A tryptophan on one strand of the transcription elongation factor GreAB from Bacteroidota marked the binding site in this study. It lay among leucines and isoleucines, in a nonpolar patch bordered by lysines and proline-bearing loops. The binder was a 66-residue helical miniprotein. Every structure and every effect on binding was predicted computationally, and none was measured.

Target sequence: MKPVISNSDYTTLKSLIVNCPQHLKTKEIGQLMDELNKAEVVTDKKLGNDVIKINSLFEAEDMSSKKKWKLMLTLPGEANLKEQKISVFSPLGVALIGFKKGMTIQWALPGGMKKIRIVDVVNE

Starting binder: NNDGGFDIMSAEKFNELQTLLRLIIPRIKSPKEKRKLIEAVGRYAREKLGIPEKKVRAFKEYFRQQ

This is the structural model for those sequences.
Amino acid sequence: MKPVISNSDYTTLKSLIVNCPQHLKTKEIGQLMDELNKAEVVTDKKLGNDVIKINSLFEAEDMSSKKKWKLMLTLPGEANLKEQKISVFSPLGVALIGFKKGMTIQWALPGGMKKIRIVDVVNE
Amino acid sequence: NNDGGFDIMSAEKFNELQTLLRLIIPRIKSPKEKRKLIEAVGRYAREKLGIPEKKVRAFKEYFRQQ
């Protein structure tokens, strides 16, 4: 399963990773690099409205507990869990970027493997 | 099921705590207080967030060097 990423997000994410100091490059950033290398890159117009991208509002479900969260995917400097904003570099952000409503993603998070369902995506 | 205390937001909370510690730890002058904070966050991560012991040990080692 590979993510679908817009040209603009692809460029933004590559720039952020390249400019990240080496000592701050986390495991999650490495995983994001791997996902970007696999990604199908499309123009902004061709990216479906149901695909998680930078600044998407989305709802994710933990399939084991059935707990749901409404979250916004943001640039790293804008992240704030009190505001339900997660970074593109966070464990969940890396797992879900470029995937769409209705998909279930199995991802290795701190604490173990989790199955995460994308319940809804709202773009602009 | 998820009775080990871990859910998908536990990973996000642990990531947020580590981000905050990167800002705070360099400003703590007391080695004793620095160690107390690192231990308290590590205990919280293990006991409340369900983060595996191996990852908690790596977290503590990283911040002890800061």

In the starting model, the binder's first helix laid I8 and M9 against that tryptophan, W69, and ran on past target L92, P91 and L81. Each round mutated the incumbent, the best design up to that point, and was compared with it.

## Round 1: position 12

Mutating E to V at position 12 sharply decreased predicted affinity. The glutamate had rested against target L81, I86 and L92 while hydrogen bonding to S90 and the backbone of L92. Valine can form neither side-chain bond, which may explain why the variant could not be placed reliably on the target.

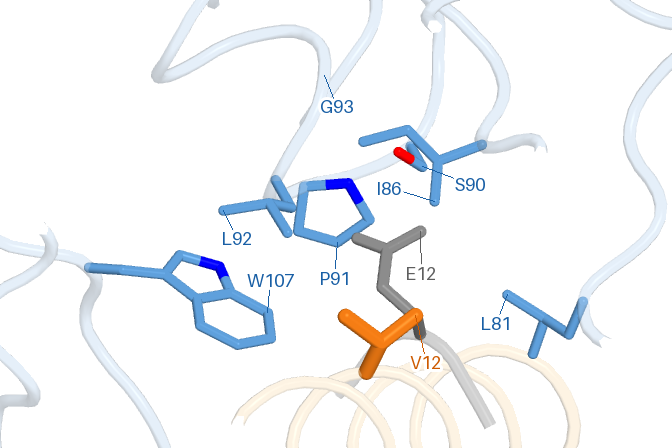
E to V at position 12, with the old side chain gray, the new one orange, and target residues including L81, S90 and L92 blue. Throughout, dashed lines are the polar contacts of just the one model drawn; the description keeps to bonds found in a majority of the models.

## Round 2: position 22

With R to T at position 22, the design ranked far lower. The arginine had only grazed target L24 and T26, so its contacts did not explain the loss of a well-defined binding mode. Threonine, a poorer helix former, may have unsettled the first helix.

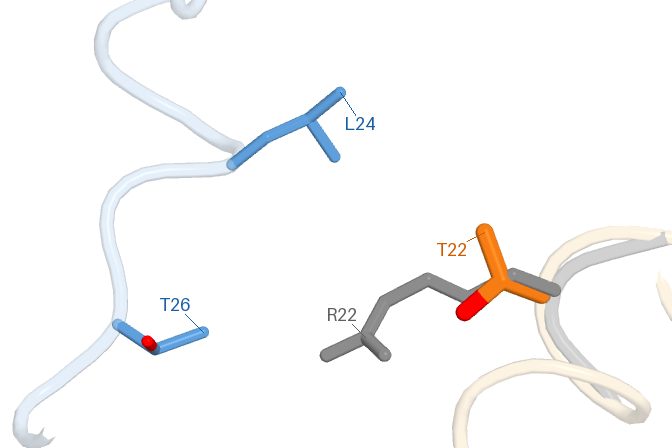
R to T at position 22, overlaid on the earlier pose beside target L24 and T26.

## Round 3: positions 1, 9 and 13

Together, N to D at position 1, M to L at position 9 and K to E at position 13 were predicted to diminish binding greatly. Binder M9 had lain against target W69 and L71, and binder K13 against L81, while the first residue had no lasting partner. The variant's placement was uncertain, and the effects of branching at position 9 and of added negative charge could not be separated.

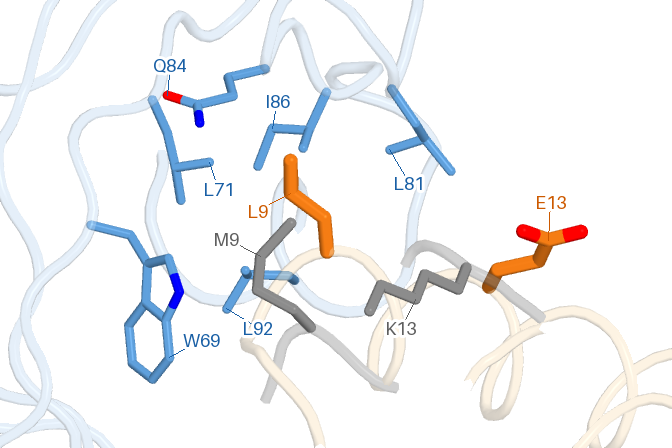
M to L at position 9 and K to E at position 13, near target W69, L71 and L81.

## Round 4: position 12

The variant carrying E to I at position 12 was predicted to bind much more weakly. Isoleucine offered target L81, I86 and L92 more nonpolar surface than valine had, yet no dependable complex emerged. Extra carbon apparently could not replace the hydrogen bonds to target S90 and L92.

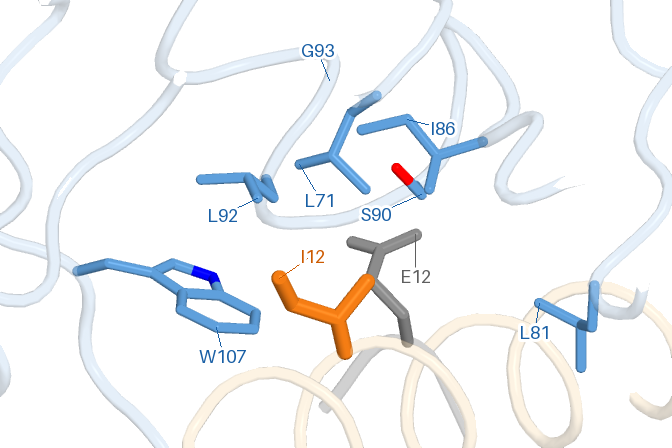
E to I at position 12, among target L81, I86, S90 and L92.

## Round 5: position 15

Predicted affinity decreased with N to V at position 15. Both side chains touched target P91, and the differences arose elsewhere. The backbone of binder F6 gained a hydrogen bond to target K114, but binder A11 left P91 and binder E16 lost its bond to the backbone of target L81. The branched valine may have shifted how the helix sat.

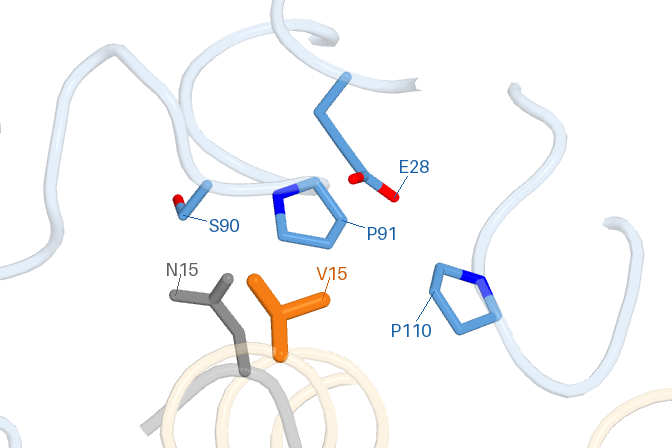
N to V at position 15, with target E28, S90, P91 and P110.

## Round 6: position 7

Changing D to N at position 7 ranked the design far below the incumbent. This aspartate, in the loop before the first helix, had leaned on target W69 and formed a salt bridge with K67. Asparagine has nearly the same shape without the charge, so the absence of a reliable complex suggested that the charge pair was important.

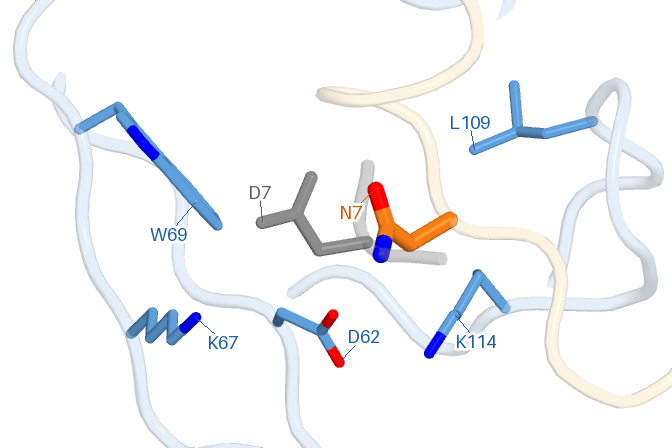
D to N at position 7, overlaid on the earlier pose near target D62, K67 and W69.

## Round 7: positions 2, 6 and 7

A large fall in predicted affinity followed N to G at position 2, F to W at position 6 and D to G at position 7. Binder N2 had brushed target K67, and binder F6 had covered L109, P110, G111 and K114. The variant found no convincing position. Removal of the salt bridge was a plausible cause, given round 6, but no single mutation could be judged here.

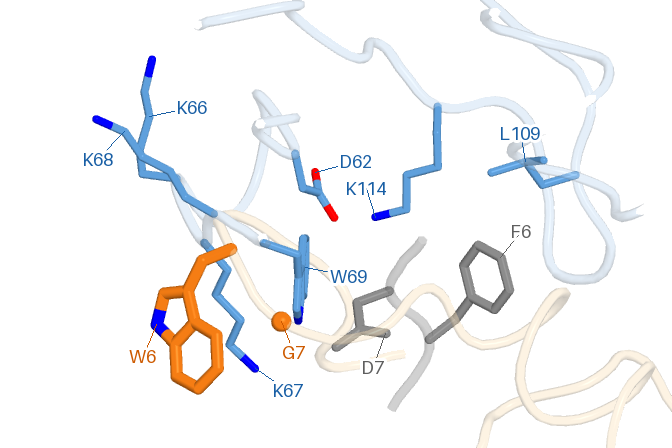
F to W at position 6 and D to G at position 7, overlaid on the earlier pose near target K67, W69, L109 and K114.

## Round 8: position 9

The mutation M to F at position 9 was predicted to weaken binding severely. Methionine had fitted against target W69 and L71, whereas phenylalanine left the binding mode unresolved. A flexible, unbranched chain may suit this surface better than a rigid ring, a reading also consistent with the leucine variant of round 3.

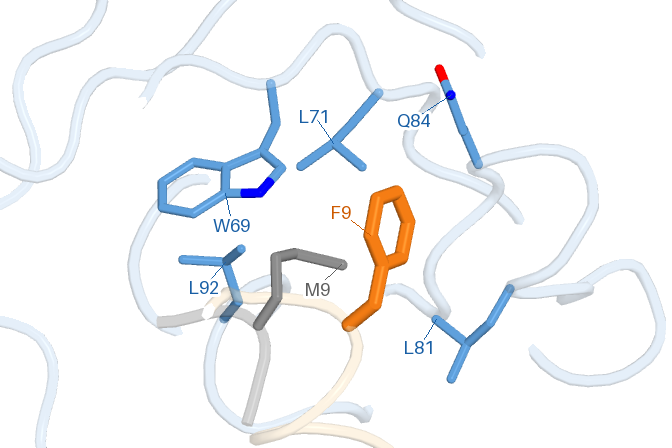
M to F at position 9, beside target W69, L71 and L92.

## Round 9: positions 6, 15 and 59

Together, F to W at position 6, N to W at position 15 and F to M at position 59 greatly increased predicted affinity. All three passed into the new incumbent.

Where the asparagine had reached only target P91, binder W15 spread across E28, F89, S90 and P91 and hydrogen bonded to E28. An indole suits such a mixed surface, pairing a broad nonpolar face with an NH donor. Binder W6 kept target L109, G111 and K114, exchanged P110 for G112, and bonded through its backbone to K114. Position 59, in the third helix, had no stable contact before or after.

Elsewhere, the backbone of binder I8 bonded to target D62, binder F14 met P110, and binder R22 settled against T26. Binder K55 no longer lay near the like charge of target K27. The same A11 contact and E16 bond that had disappeared in round 5 were lost again, so neither seemed essential. The contacts pointed toward W15, but no variant isolated its contribution.

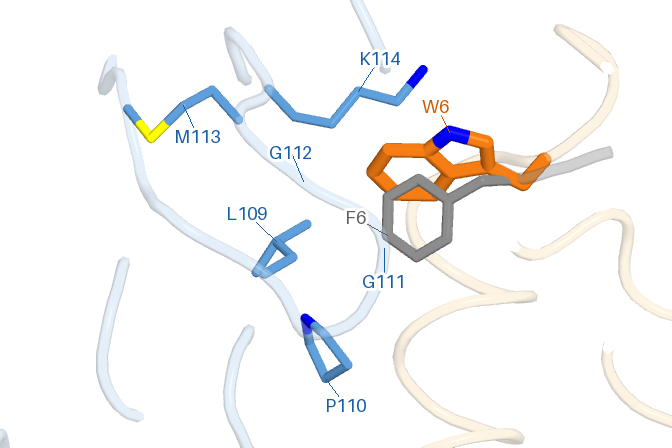
F to W at position 6, along the target segment from L109 to K114.

## Round 10: position 19

With T to M at position 19, the design was predicted to bind more tightly and became the incumbent. Threonine had made no persistent contact, but the longer methionine reached from the first helix to target L24 and T26. One turn along, binder R22 gained a hydrogen bond to the backbone of target H23. The benefit probably came from extending the interface along the helix.

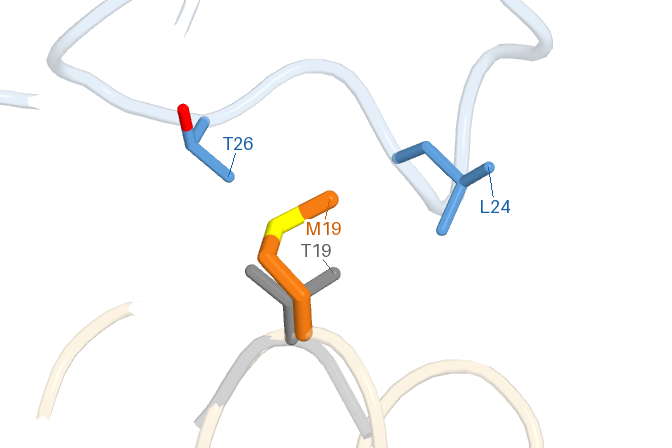
T to M at position 19, with target L24 and T26.

## Round 11: position 54

Predicted affinity was essentially unchanged by K to S at position 54, and the mutation was not kept. Neither residue engaged the target from this point on the third helix.

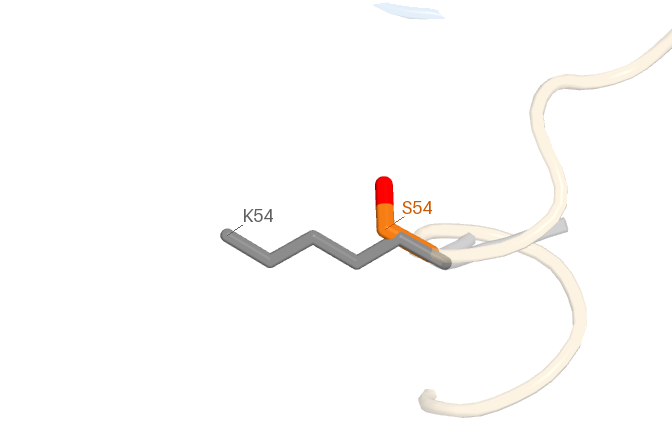
K to S at position 54, with no target residue near enough to draw.

## Round 12: positions 10, 24 and 51

The combination of S to D at position 10, I to V at position 24 and I to F at position 51 ranked much lower. None of these residues, old or new, held a contact with the target. Binder W15 picked up target S87, but binder W6 lost its packing against L109, G112 and K114. The effect appeared indirect, and the contacts did not reveal which mutation caused it.

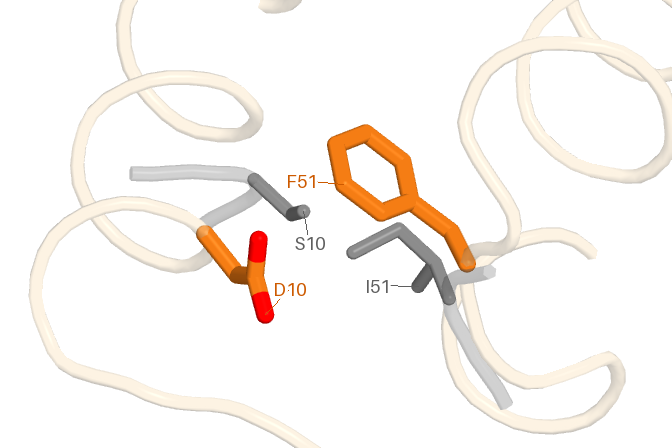
I to F at position 51 and S to D at position 10, with the old binder overlaid on the new pose and no target residue in range.

## Round 13: position 34

Exchanging K to R at position 34 left the ranking about level, and the incumbent stood. The swap conserved a positive charge on the second helix, where neither side chain had a regular partner on the target.

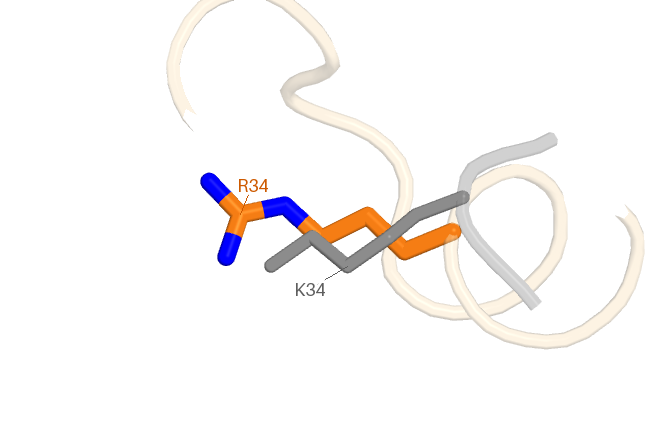
K to R at position 34, with no target residue close enough to show.

## Round 14: positions 12, 15 and 16

Predicted binding was far weaker after E to D at position 12, W to V at position 15 and E to D at position 16. No trustworthy complex was obtained. Valine could hardly span the target surface from E28 to P91 as the indole had, and both glutamates touching target L81 were shortened. Lost reach at any of these positions could have contributed.

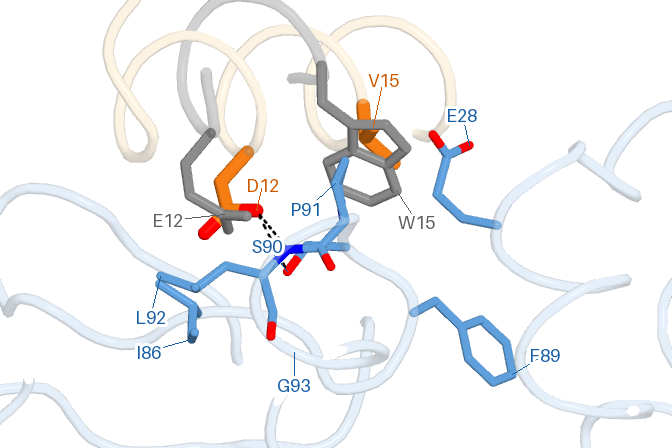
E to D at position 12 and W to V at position 15, near target E28, F89, S90, P91 and L92.

## Round 15: position 18

The mutation Q to N at position 18 was predicted to diminish binding. Glutamine had just skimmed target P110 from the first helix, and asparagine fell short of it. Binder W6 traded packing on target G112 and K114 for P110, and binder I8 lost its backbone bond to D62, although I8 and W15 gained target W107 and S87, respectively. This rearrangement may have mattered more than the faint local contact.

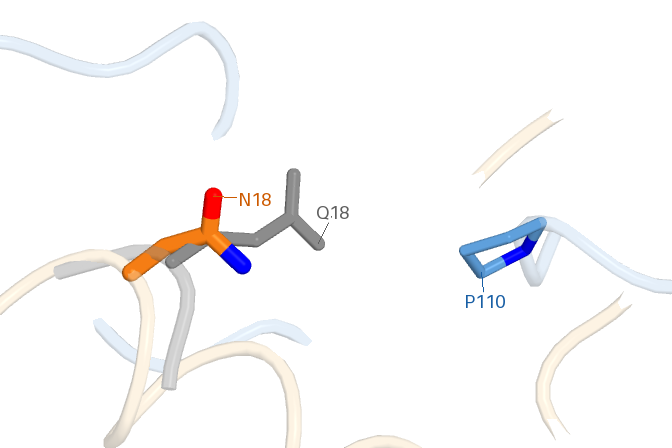
Q to N at position 18, beside target P110.

## Round 16: position 51

On its own, I to F at position 51 made no appreciable difference to predicted affinity and was not carried forward. The ring reached from a binder loop to target P110 and G111, but neighboring binder P52 lost G111, so gain and loss may have canceled. The decline in round 12 therefore probably involved one or both of the other mutations.

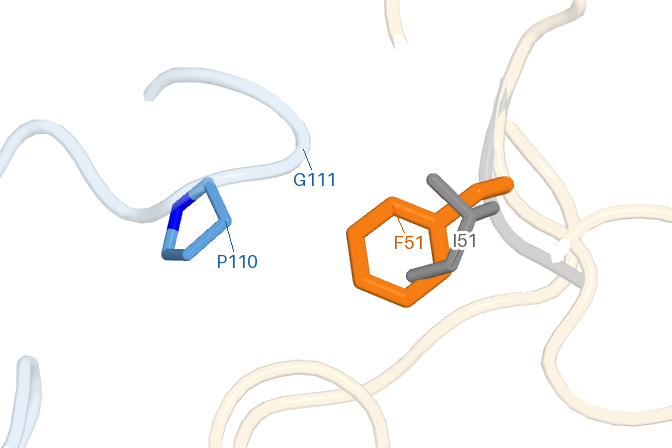
I to F at position 51, with target P110 and G111.

## Round 17: positions 8, 12 and 55

A variant with I to Y at position 8, E to P at position 12 and K to R at position 55 ranked far lower. Binder I8 had nestled among target D62, W69, L92, L109, K114 and I116, where tyrosine may have been too bulky. Proline removed the hydrogen-bonding carboxylate and could distort the helix, while binder K55 had touched only target G111. The complex was poorly defined, and these effects could not be disentangled.

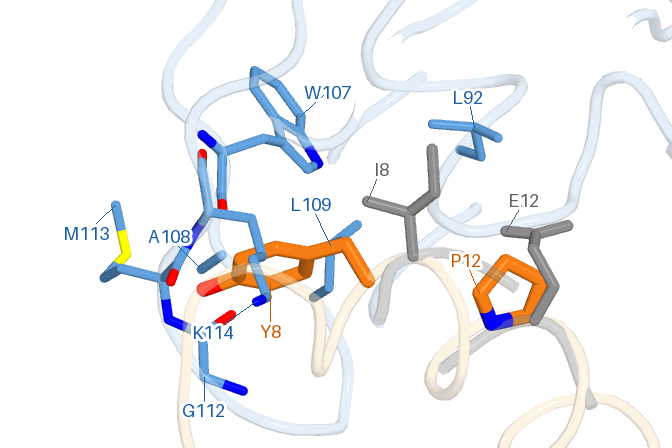
I to Y at position 8 and E to P at position 12, overlaid on the earlier pose near target L92, W107, L109 and K114.

## Round 18: positions 12, 13 and 16

Combining E to D at position 12, K to F at position 13 and E to S at position 16 steeply decreased predicted affinity. Aspartate kept the hydrogen bonds to target S90 and L92 but no longer reached L81. The serine also left L81, while the phenylalanine moved against it. Farther off, binder W6 lost target L109, G112 and its bond to K114, gaining P110, and binder R22 gained L24. Preserving the bonds at position 12 was thus not enough in this combination, perhaps because a shorter side chain pulled the helix out of place.

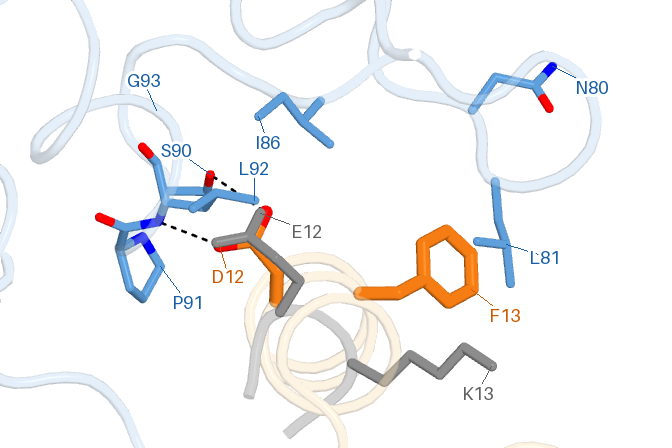
E to D at position 12 and K to F at position 13, near target L81, I86, S90 and L92.

## What the predictions favored

The best design was the incumbent from round 10, which ranked far above the start. It carried F to W at position 6, N to W at position 15, T to M at position 19 and F to M at position 59.

Final binder: NNDGGWDIMSAEKFWELQMLLRLIIPRIKSPKEKRKLIEAVGRYAREKLGIPEKKVRAMKEYFRQQ

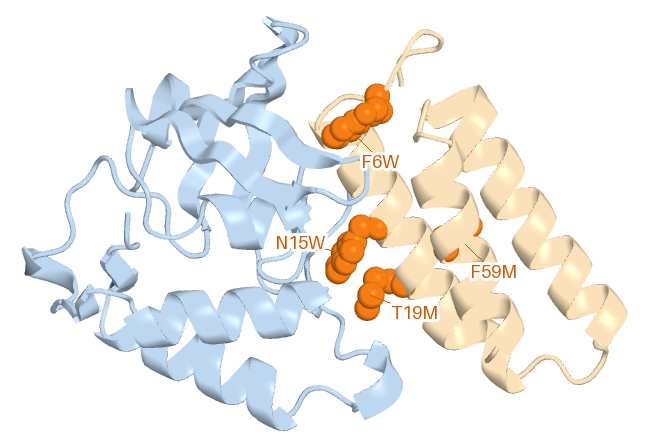
The final complex, with the target pale blue, the binder pale orange, and side chains that differ from the start as orange spheres.

The predictions favored an interface built on the binder's first helix and the loop before it. At its core were a negative charge at position 7 for target K67, a compact aliphatic residue at 8 and a flexible methionine at 9 around target W69, and a glutamate at 12 that could bond to target S90 and L92 while reaching L81. Tryptophans at 6 and 15, favored as part of a group, covered the target's L109 to K114 segment and its E28 and P91 surface. Methionine at 19, with arginine retained at 22, extended the contact to target H23, L24 and T26.

The predictions disfavored neutralizing position 7, placing a phenyl ring at 9, making 12 nonpolar, putting valine at 15, and shortening 18 or 22. Single mutations outside the main binding segment, at 34, 51 and 54, brought no predicted advantage.